# Editing a helical minibinder against an integron gene cassette protein

The face of a β-sheet sets a binder a mixed chemical problem: it must cover exposed hydrophobic side chains without stranding the polar and charged groups between them. Here that surface belonged to an integron gene cassette protein from Gammaproteobacteria, and the starting design was a 79-residue minibinder with no reliable binding pose.

Target sequence: MRISIIPEDGWANFESSKSIEKLIWETLKCRDIGGAWEYHSFTSNSSFWSNGGFSLALQFEDDECKKVQNIEMVNPAPQSAELNQLVELFETQYGLISNRC

Starting binder: SRKSKKEIIEEIYEALDHVAEDIKKKRGIDVDNITEEELDRIKDILIELILIVAVMNGMDTDDIDAEEVLKEYLRRRAQ

Predicted starting complex, target first:
Amino acid sequence: MRISIIPEDGWANFESSKSIEKLIWETLKCRDIGGAWEYHSFTSNSSFWSNGGFSLALQFEDDECKKVQNIEMVNPAPQSAELNQLVELFETQYGLISNRC
Amino acid sequence: SRKSKKEIIEEIYEALDHVAEDIKKKRGIDVDNITEEELDRIKDILIELILIVAVMNGMDTDDIDAEEVLKEYLRRRAQ
Repeated sequence: MRISIIPEDGWANFESSKSIEKLIWETLKCRDIGGAWEYHSFTSNSSFWSNGGFSLALQFEDDECKKVQNIEMVNPAPQSAELNQLVELFETQYGLISNRC
Repeated sequence: SRKSKKEIIEEIYEALDHVAEDIKKKRGIDVDNITEEELDRIKDILIELILIVAVMNGMDTDDIDAEEVLKEYLRRRAQ
């Protein structure tokens, strides 16, 4: 299963990536080490969070503004409570739309 | 404009390199000399990374065999 998270009017009109990263860290209760969720930077402009059954990636523009350009989720296992909570917060707090594929 | 499958695989290998270094630092697991037990502990993370990088580049998850991509990556690292 794949979930794409997009704003209604596209990423060009969407403000601030830093509050979205904070929401992800807080909702997943991420830690660099020893948490249920692991964080990795896998390019200069991409972040990856994983718990071994669900993952999420966030991609920024490769410039000084670092505006969010992509949010993708891959869940090869049945839907988790953390996924549902995070998607709900994306929708209610940021007006983002989830597209299931 | 669209990346070829070969180009996407190369991006996947670069992502795997970054995360493998992070795992080595954080867990002490070295993919260049990895045991089956060590691989079993991190395999799901690496498979998920392969899938999400492919998806971010517009691939359908059905169009990539993440297990085969990981197997080939580890083979190259072992040389």

All structures and shifts in binding were computed, and none was checked by experiment. Each candidate was built on the running best and compared with it. Residues belong to the binder unless marked as the target's.

## H18R + M56I

The candidate carrying H18R + M56I ranked higher than the start and became the running best. A defined pose appeared, with R18 in helix 1 hydrogen-bonding to target S41, including its backbone, and lying against target F42 and T43. In helix 2, I56 met target F42 and Q59. Flanking that aromatic ring from both helices may have settled the binder, though neither edit was tested alone.

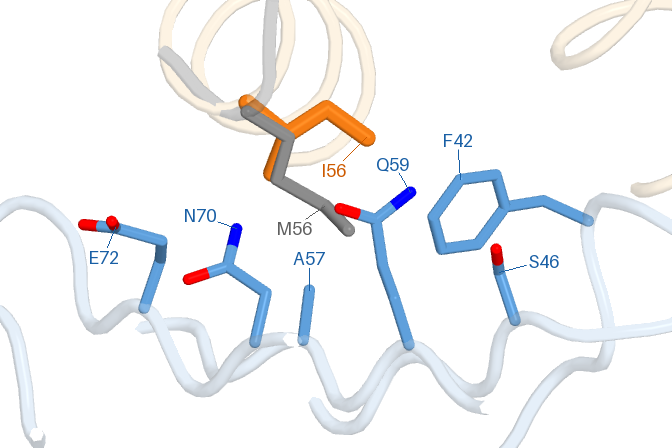
M56I near target F42 and Q59, with the old side chain gray, the new one orange and target residues blue. In every panel, a dashed line is a polar contact in that particular model; the text goes by what most predictions agree on, which may be fewer bonds.

## R27I + L49V

Computed binding went down sharply with R27I + L49V. R27 in helix 1 had formed a salt bridge with target E38, while L49 in helix 2 had rested on target F42 and F48. Isoleucine cannot pair with a carboxylate, and valine has less reach than leucine, so either change could explain why no dependable pose remained.

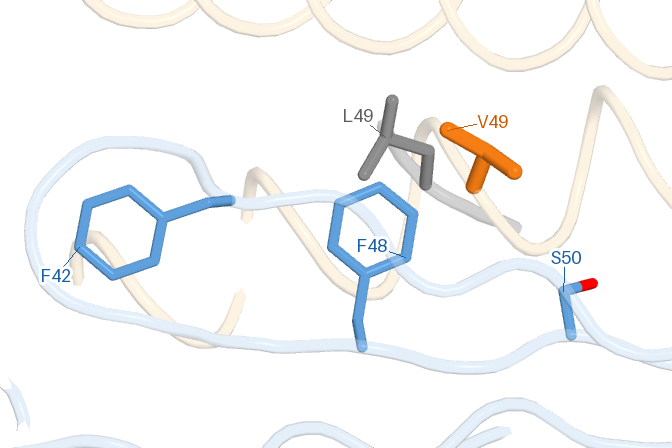
L49V beside target F42, F48 and S50.

## R18N + I56W

R18N + I56W gave a much poorer predicted binder, with an uncertain placement. Asparagine was probably too short to follow arginine along target S41, F42 and T43. Tryptophan kept position 56 hydrophobic, but its broad ring may not have fitted where isoleucine had met target F42 and Q59.

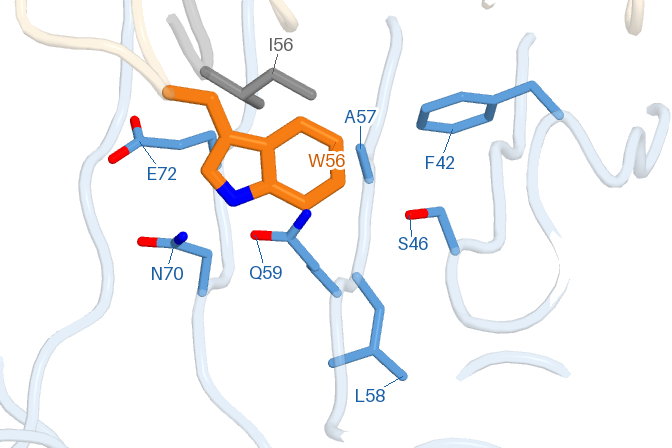
I56W among target F42, A57, Q59 and E72.

## K26Y + V55N

With K26Y + V55N, predicted affinity fell steeply and the pose became unreliable. K26 in helix 1 had donated a hydrogen bond to the backbone of target Y39, which a stiffer tyrosine might not reach. V55 in helix 2 had sat against target R2, E72 and V74, where a polar amide would plausibly pack less well.

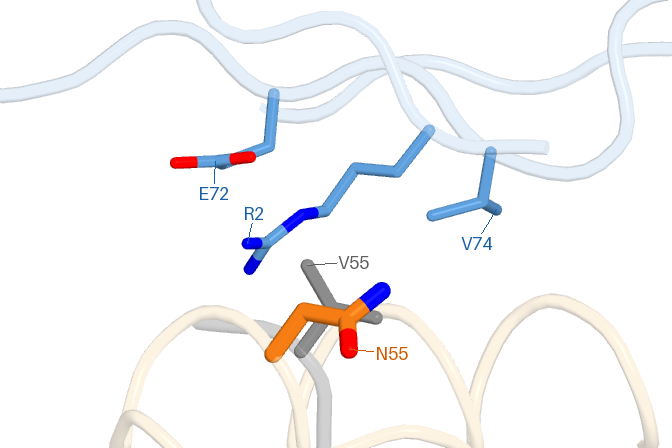
V55N alongside target R2, E72 and V74.

## V19H + E48S

The V19H + E48S candidate was far inferior by the score and lacked a trustworthy pose. V19 in helix 1 had fitted against target H40 and F42, a space perhaps too tight for histidine. E48 in helix 2 had touched target F48 and G52 and hydrogen-bonded to target S55. Serine might have fallen short of these partners, but its share of the loss was unknown.

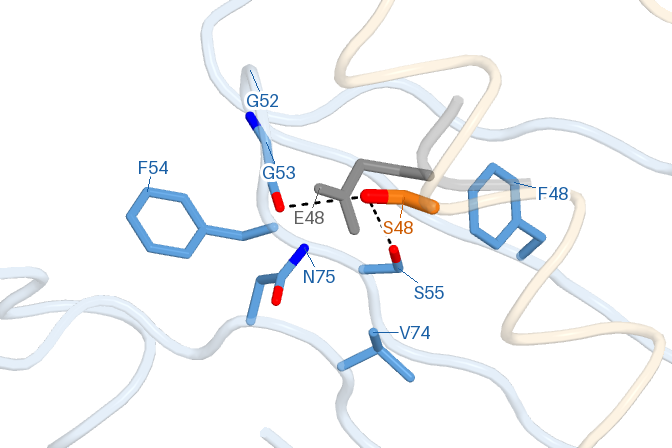
E48S near target F48, G52 and S55.

## R18L + L49R

R18L + L49R ranked far lower, and no clear binding mode emerged. Leucine at 18 could not supply arginine's side-chain hydrogen bonds to target S41. Arginine at 49 brought a charge to the spot where leucine had covered target F42 and F48, and removing that charge from water was probably costly.

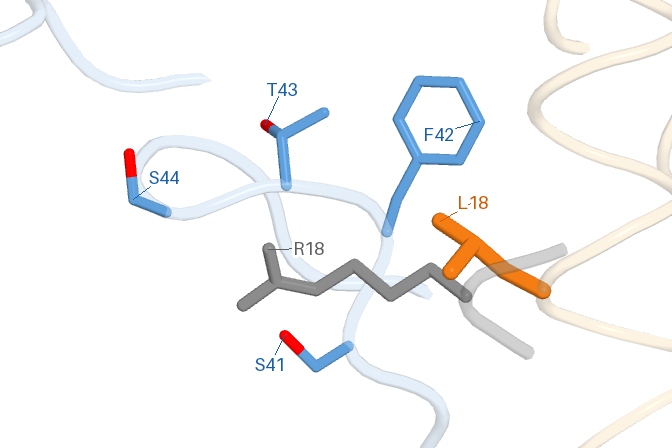
R18L beside target S41, F42 and T43.

## R18N + I56K

Combining R18N + I56K sent computed binding far down and left the pose unresolved. Position 18 again lost the long side chain that had spanned target S41 to T43, while a flexible, charged lysine replaced the isoleucine against target F42 and Q59. R18N had now appeared in two large losses, but both also changed position 56, so its own effect stayed unclear.

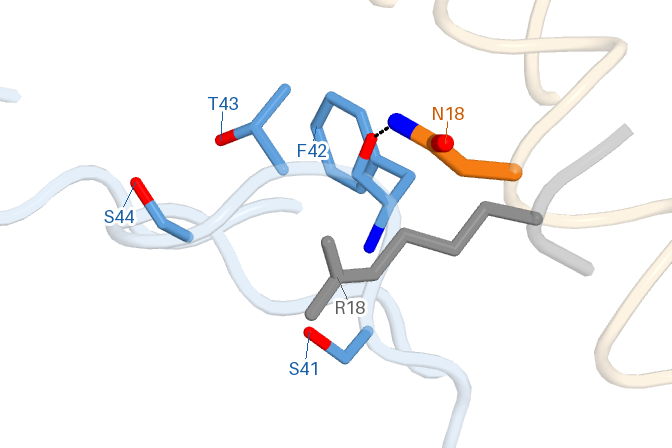
R18N along target S41, F42, T43 and S44.

## I23Y + R41E

Predicted affinity rose with I23Y + R41E, and both edits joined the running best. I23 in helix 1 had only grazed target H40, whereas Y23 packed against target I33 and H40 and hydrogen-bonded to target E38 and H40. A ring tipped with a hydroxyl suits such a mixed patch.

R27 also gained contact with target I33, although R18 lost a hydrogen bond to target S41, and V19 and D22 stopped packing against target F42 and H40, respectively. Position 41 in helix 2 had no lasting target contact before or after, making tyrosine the likelier, though unproven, contributor.

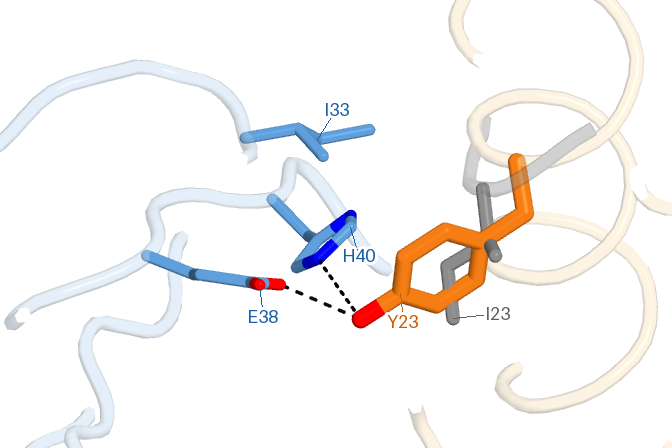
I23Y with target I33, E38 and H40.

## I45T + E48K

I45T + E48K made a far poorer predicted binder that could not be placed with confidence. I45 in helix 2 had nestled among target E38, F48, S50 and N51, and threonine offered less hydrocarbon there. E48 by now hydrogen-bonded to target S55 and N75. Lysine's side chain cannot accept hydrogen bonds and may have been hard to accommodate.

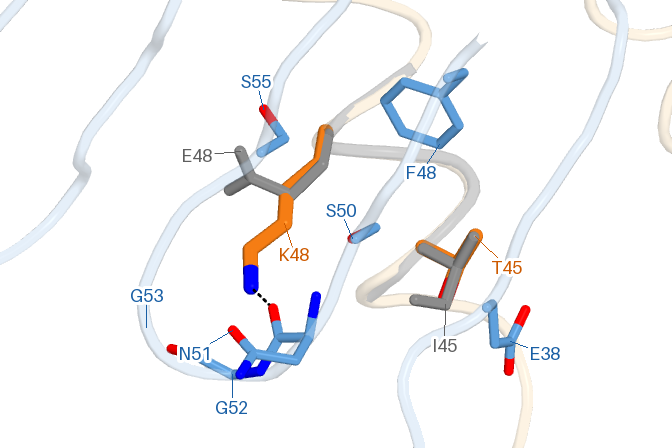
I45T + E48K near target E38, F48, S50 and S55.

## D22L + K26R

The score placed D22L + K26R far below the running best, with no convincing pose. D22 in helix 1 had hydrogen-bonded to target H40, which leucine's side chain cannot do. K26 in the running best formed a salt bridge with target D32 and leaned on target I33. Arginine kept the charge, so D22L was the larger chemical change, but either edit could have mattered.

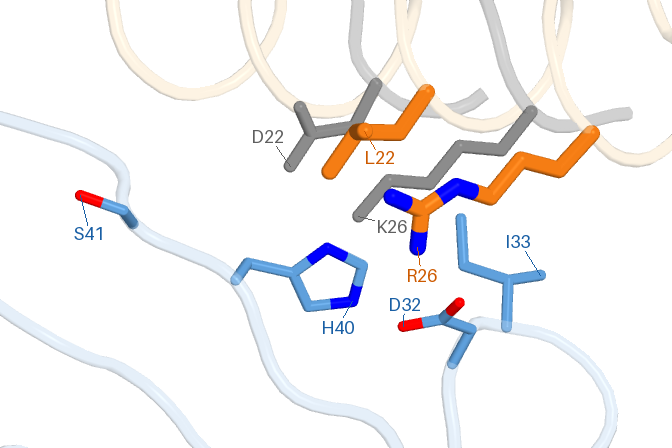
D22L + K26R beside target D32, I33 and H40.

## Y23F + I52Y

Y23F + I52Y brought a large fall in predicted affinity and an ill-defined complex. Phenylalanine lacked the hydroxyl that had linked Y23 to target E38 and H40. I52 in helix 2 had sat among target F48, A57, M73 and V74, a hydrophobic patch that may have had no room for tyrosine.

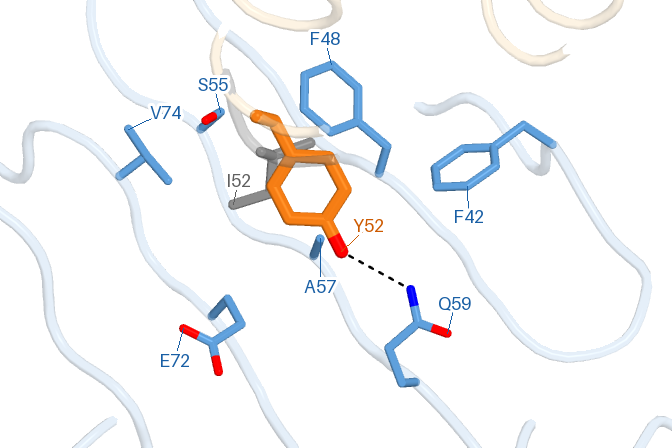
I52Y among target F48, A57 and V74.

## E48H + L49R

For E48H + L49R, computed binding went down heavily, and the pose was again doubtful. Histidine replaced the carboxylate that had bonded to target S55 and N75, and arginine displaced leucine from target F42 and F48. This second loss involving L49R suggested, without isolating the edit, that those rings preferred an uncharged neighbor.

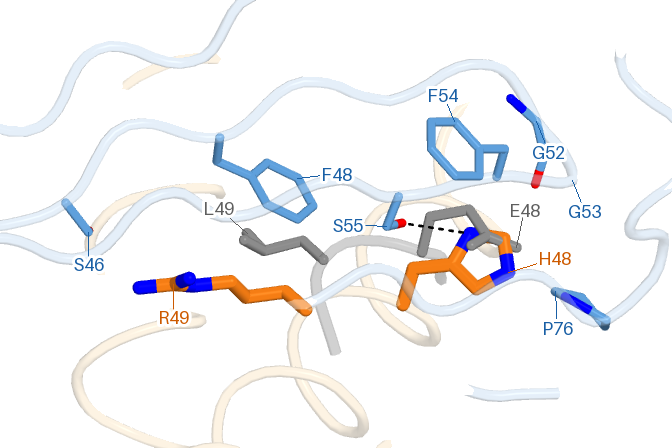
E48H + L49R near target F48, G52 and S55.

## L49S + I56H

The candidate with L49S + I56H ranked much lower and found no secure placement. L49 had covered target F42 and F48, while I56 had touched target F42, Q59 and E72. Making both positions more polar probably weakened the hydrophobic cover around their shared partner, target F42.

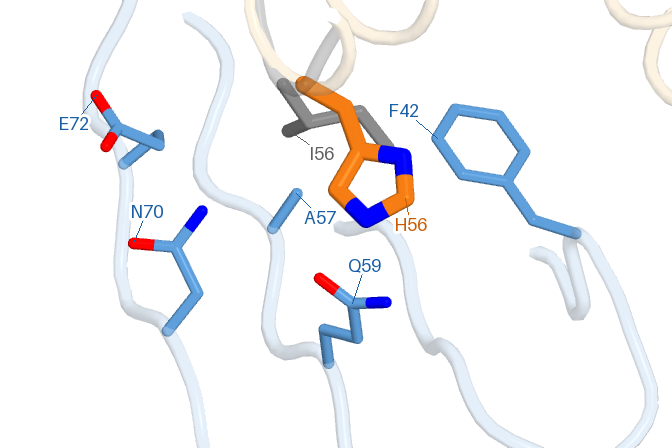
I56H beside target F42, Q59 and E72.

## L49F + I52V

L49F + I52V proved far inferior by the score, although a pose persisted. F49 still met target F42 and F48. V52 retained target F48, A57 and V74 but traded target M73 for S55. Nearby, E48 stopped packing against target F48 and F54, and I56 lost target Q59. Both replacements were hydrophobic, which suggested that shape mattered too.

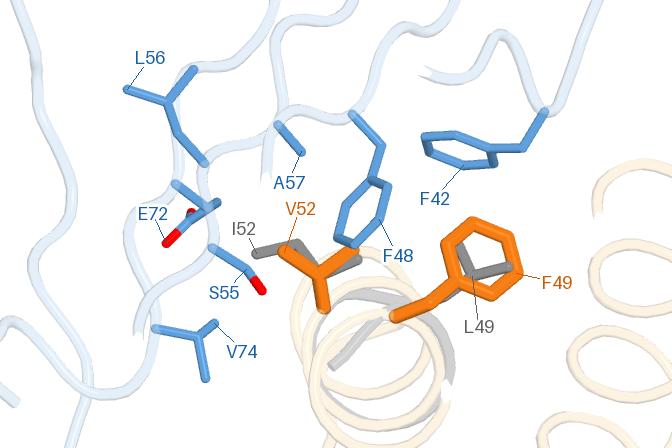
L49F + I52V against target F42, F48, A57 and V74.

## R18S + L49Y

Predicted affinity fell a long way with R18S + L49Y. R18 had lain against target F42 and T43, whereas serine only brushed target S41 and F42. Y49 kept leucine's aromatic partners, reached target S50 and hydrogen-bonded to target H40. V19 and I56 gained packing too, but Y23 no longer packed against target H40, and I45 and E48 lost target F48. The larger ring may have made its contacts at its neighbors' expense.

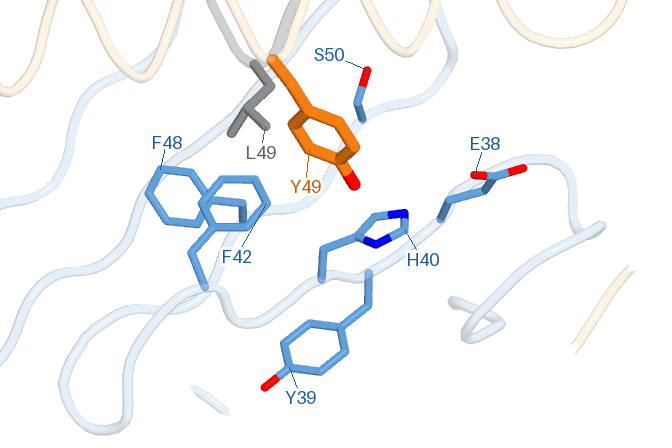
L49Y with target H40, F42, F48 and S50.

## E48G + M59I

E48G + M59I yielded a better predicted binder, and both edits were carried forward. Glycine gave up glutamate's hydrogen bonds to target S55 and N75 and only skimmed target F48, S55 and V74. Loop position 59 made no persistent target contact in either form.

The gains lay elsewhere: Y23 packed against target E38, and the backbone of V55 hydrogen-bonded to target R2. Removing a side chain may have let helix 2 settle closer, but the contacts at the edited positions did not explain the improvement.

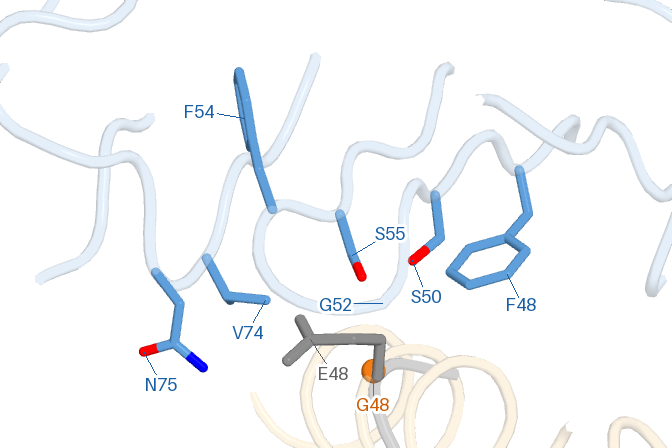
E48G near target F48, S55, V74 and N75.

## R18E + I52V

R18E + I52V ranked lower and was not kept. E18 held on to target F42 but lost target T43, and the shorter V52 gave up target L56, E72 and M73. The newly gained contacts of Y23 and V55 disappeared, as did I56's packing against target F42. Reduced reach at either edited position could account for the decline.

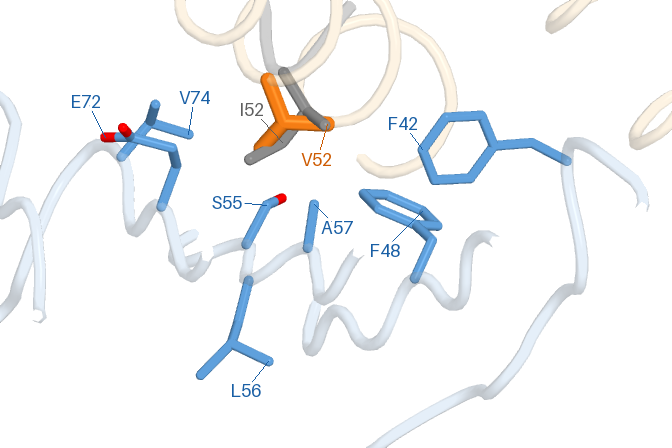
I52V among target F48, L56, A57, E72 and V74.

## The resulting design

The overall best carried H18R + I23Y + R41E + E48G + M56I + M59I. It ranked far higher than the start and had a confidently predicted interface.

Final binder: SRKSKKEIIEEIYEALDRVAEDYKKKRGIDVDNITEEELDEIKDILIGLILIVAVINGIDTDDIDAEEVLKEYLRRRAQ

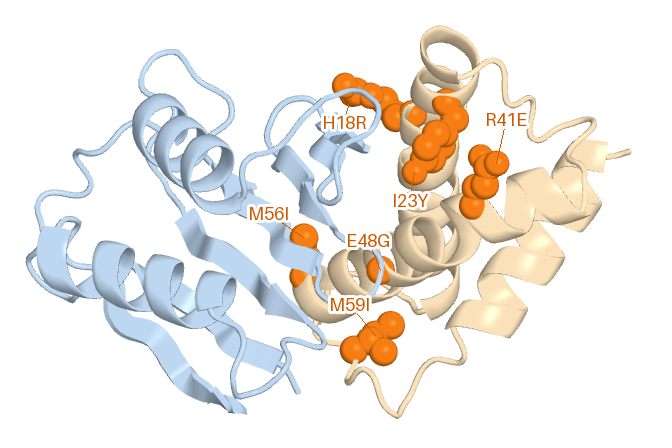
The whole final complex, with the target pale blue, the binder pale orange and side chains that differ from the start as orange spheres.

## What this target wants from a binder

The predictions favored branched aliphatic side chains along helix 2: I45, L49 and I52 around target F48; L49, V53 and I56 against target F42; and L51, I52 and V55 over target V74. Candidates with aromatic, polar or shorter replacements in this group all ranked lower. Position 48 needed no side chain in the best design, although candidates with serine, lysine or histidine there fared badly.

On helix 1, the predictions favored long or polar side chains with matching partners: R18 along target F42 and T43, D22 hydrogen-bonded to target H40 with the compact V19 nearby, and Y23 bonded to target E38. K26 and R27 supplied positive charges for target D32 and E38, respectively.

Because edits came in pairs, these preferences remained inferences. Overall, the predictions favored preserving those polar pairings and avoiding charge or extra bulk at positions 49, 52 and 56, over the hydrophobic middle of the sheet.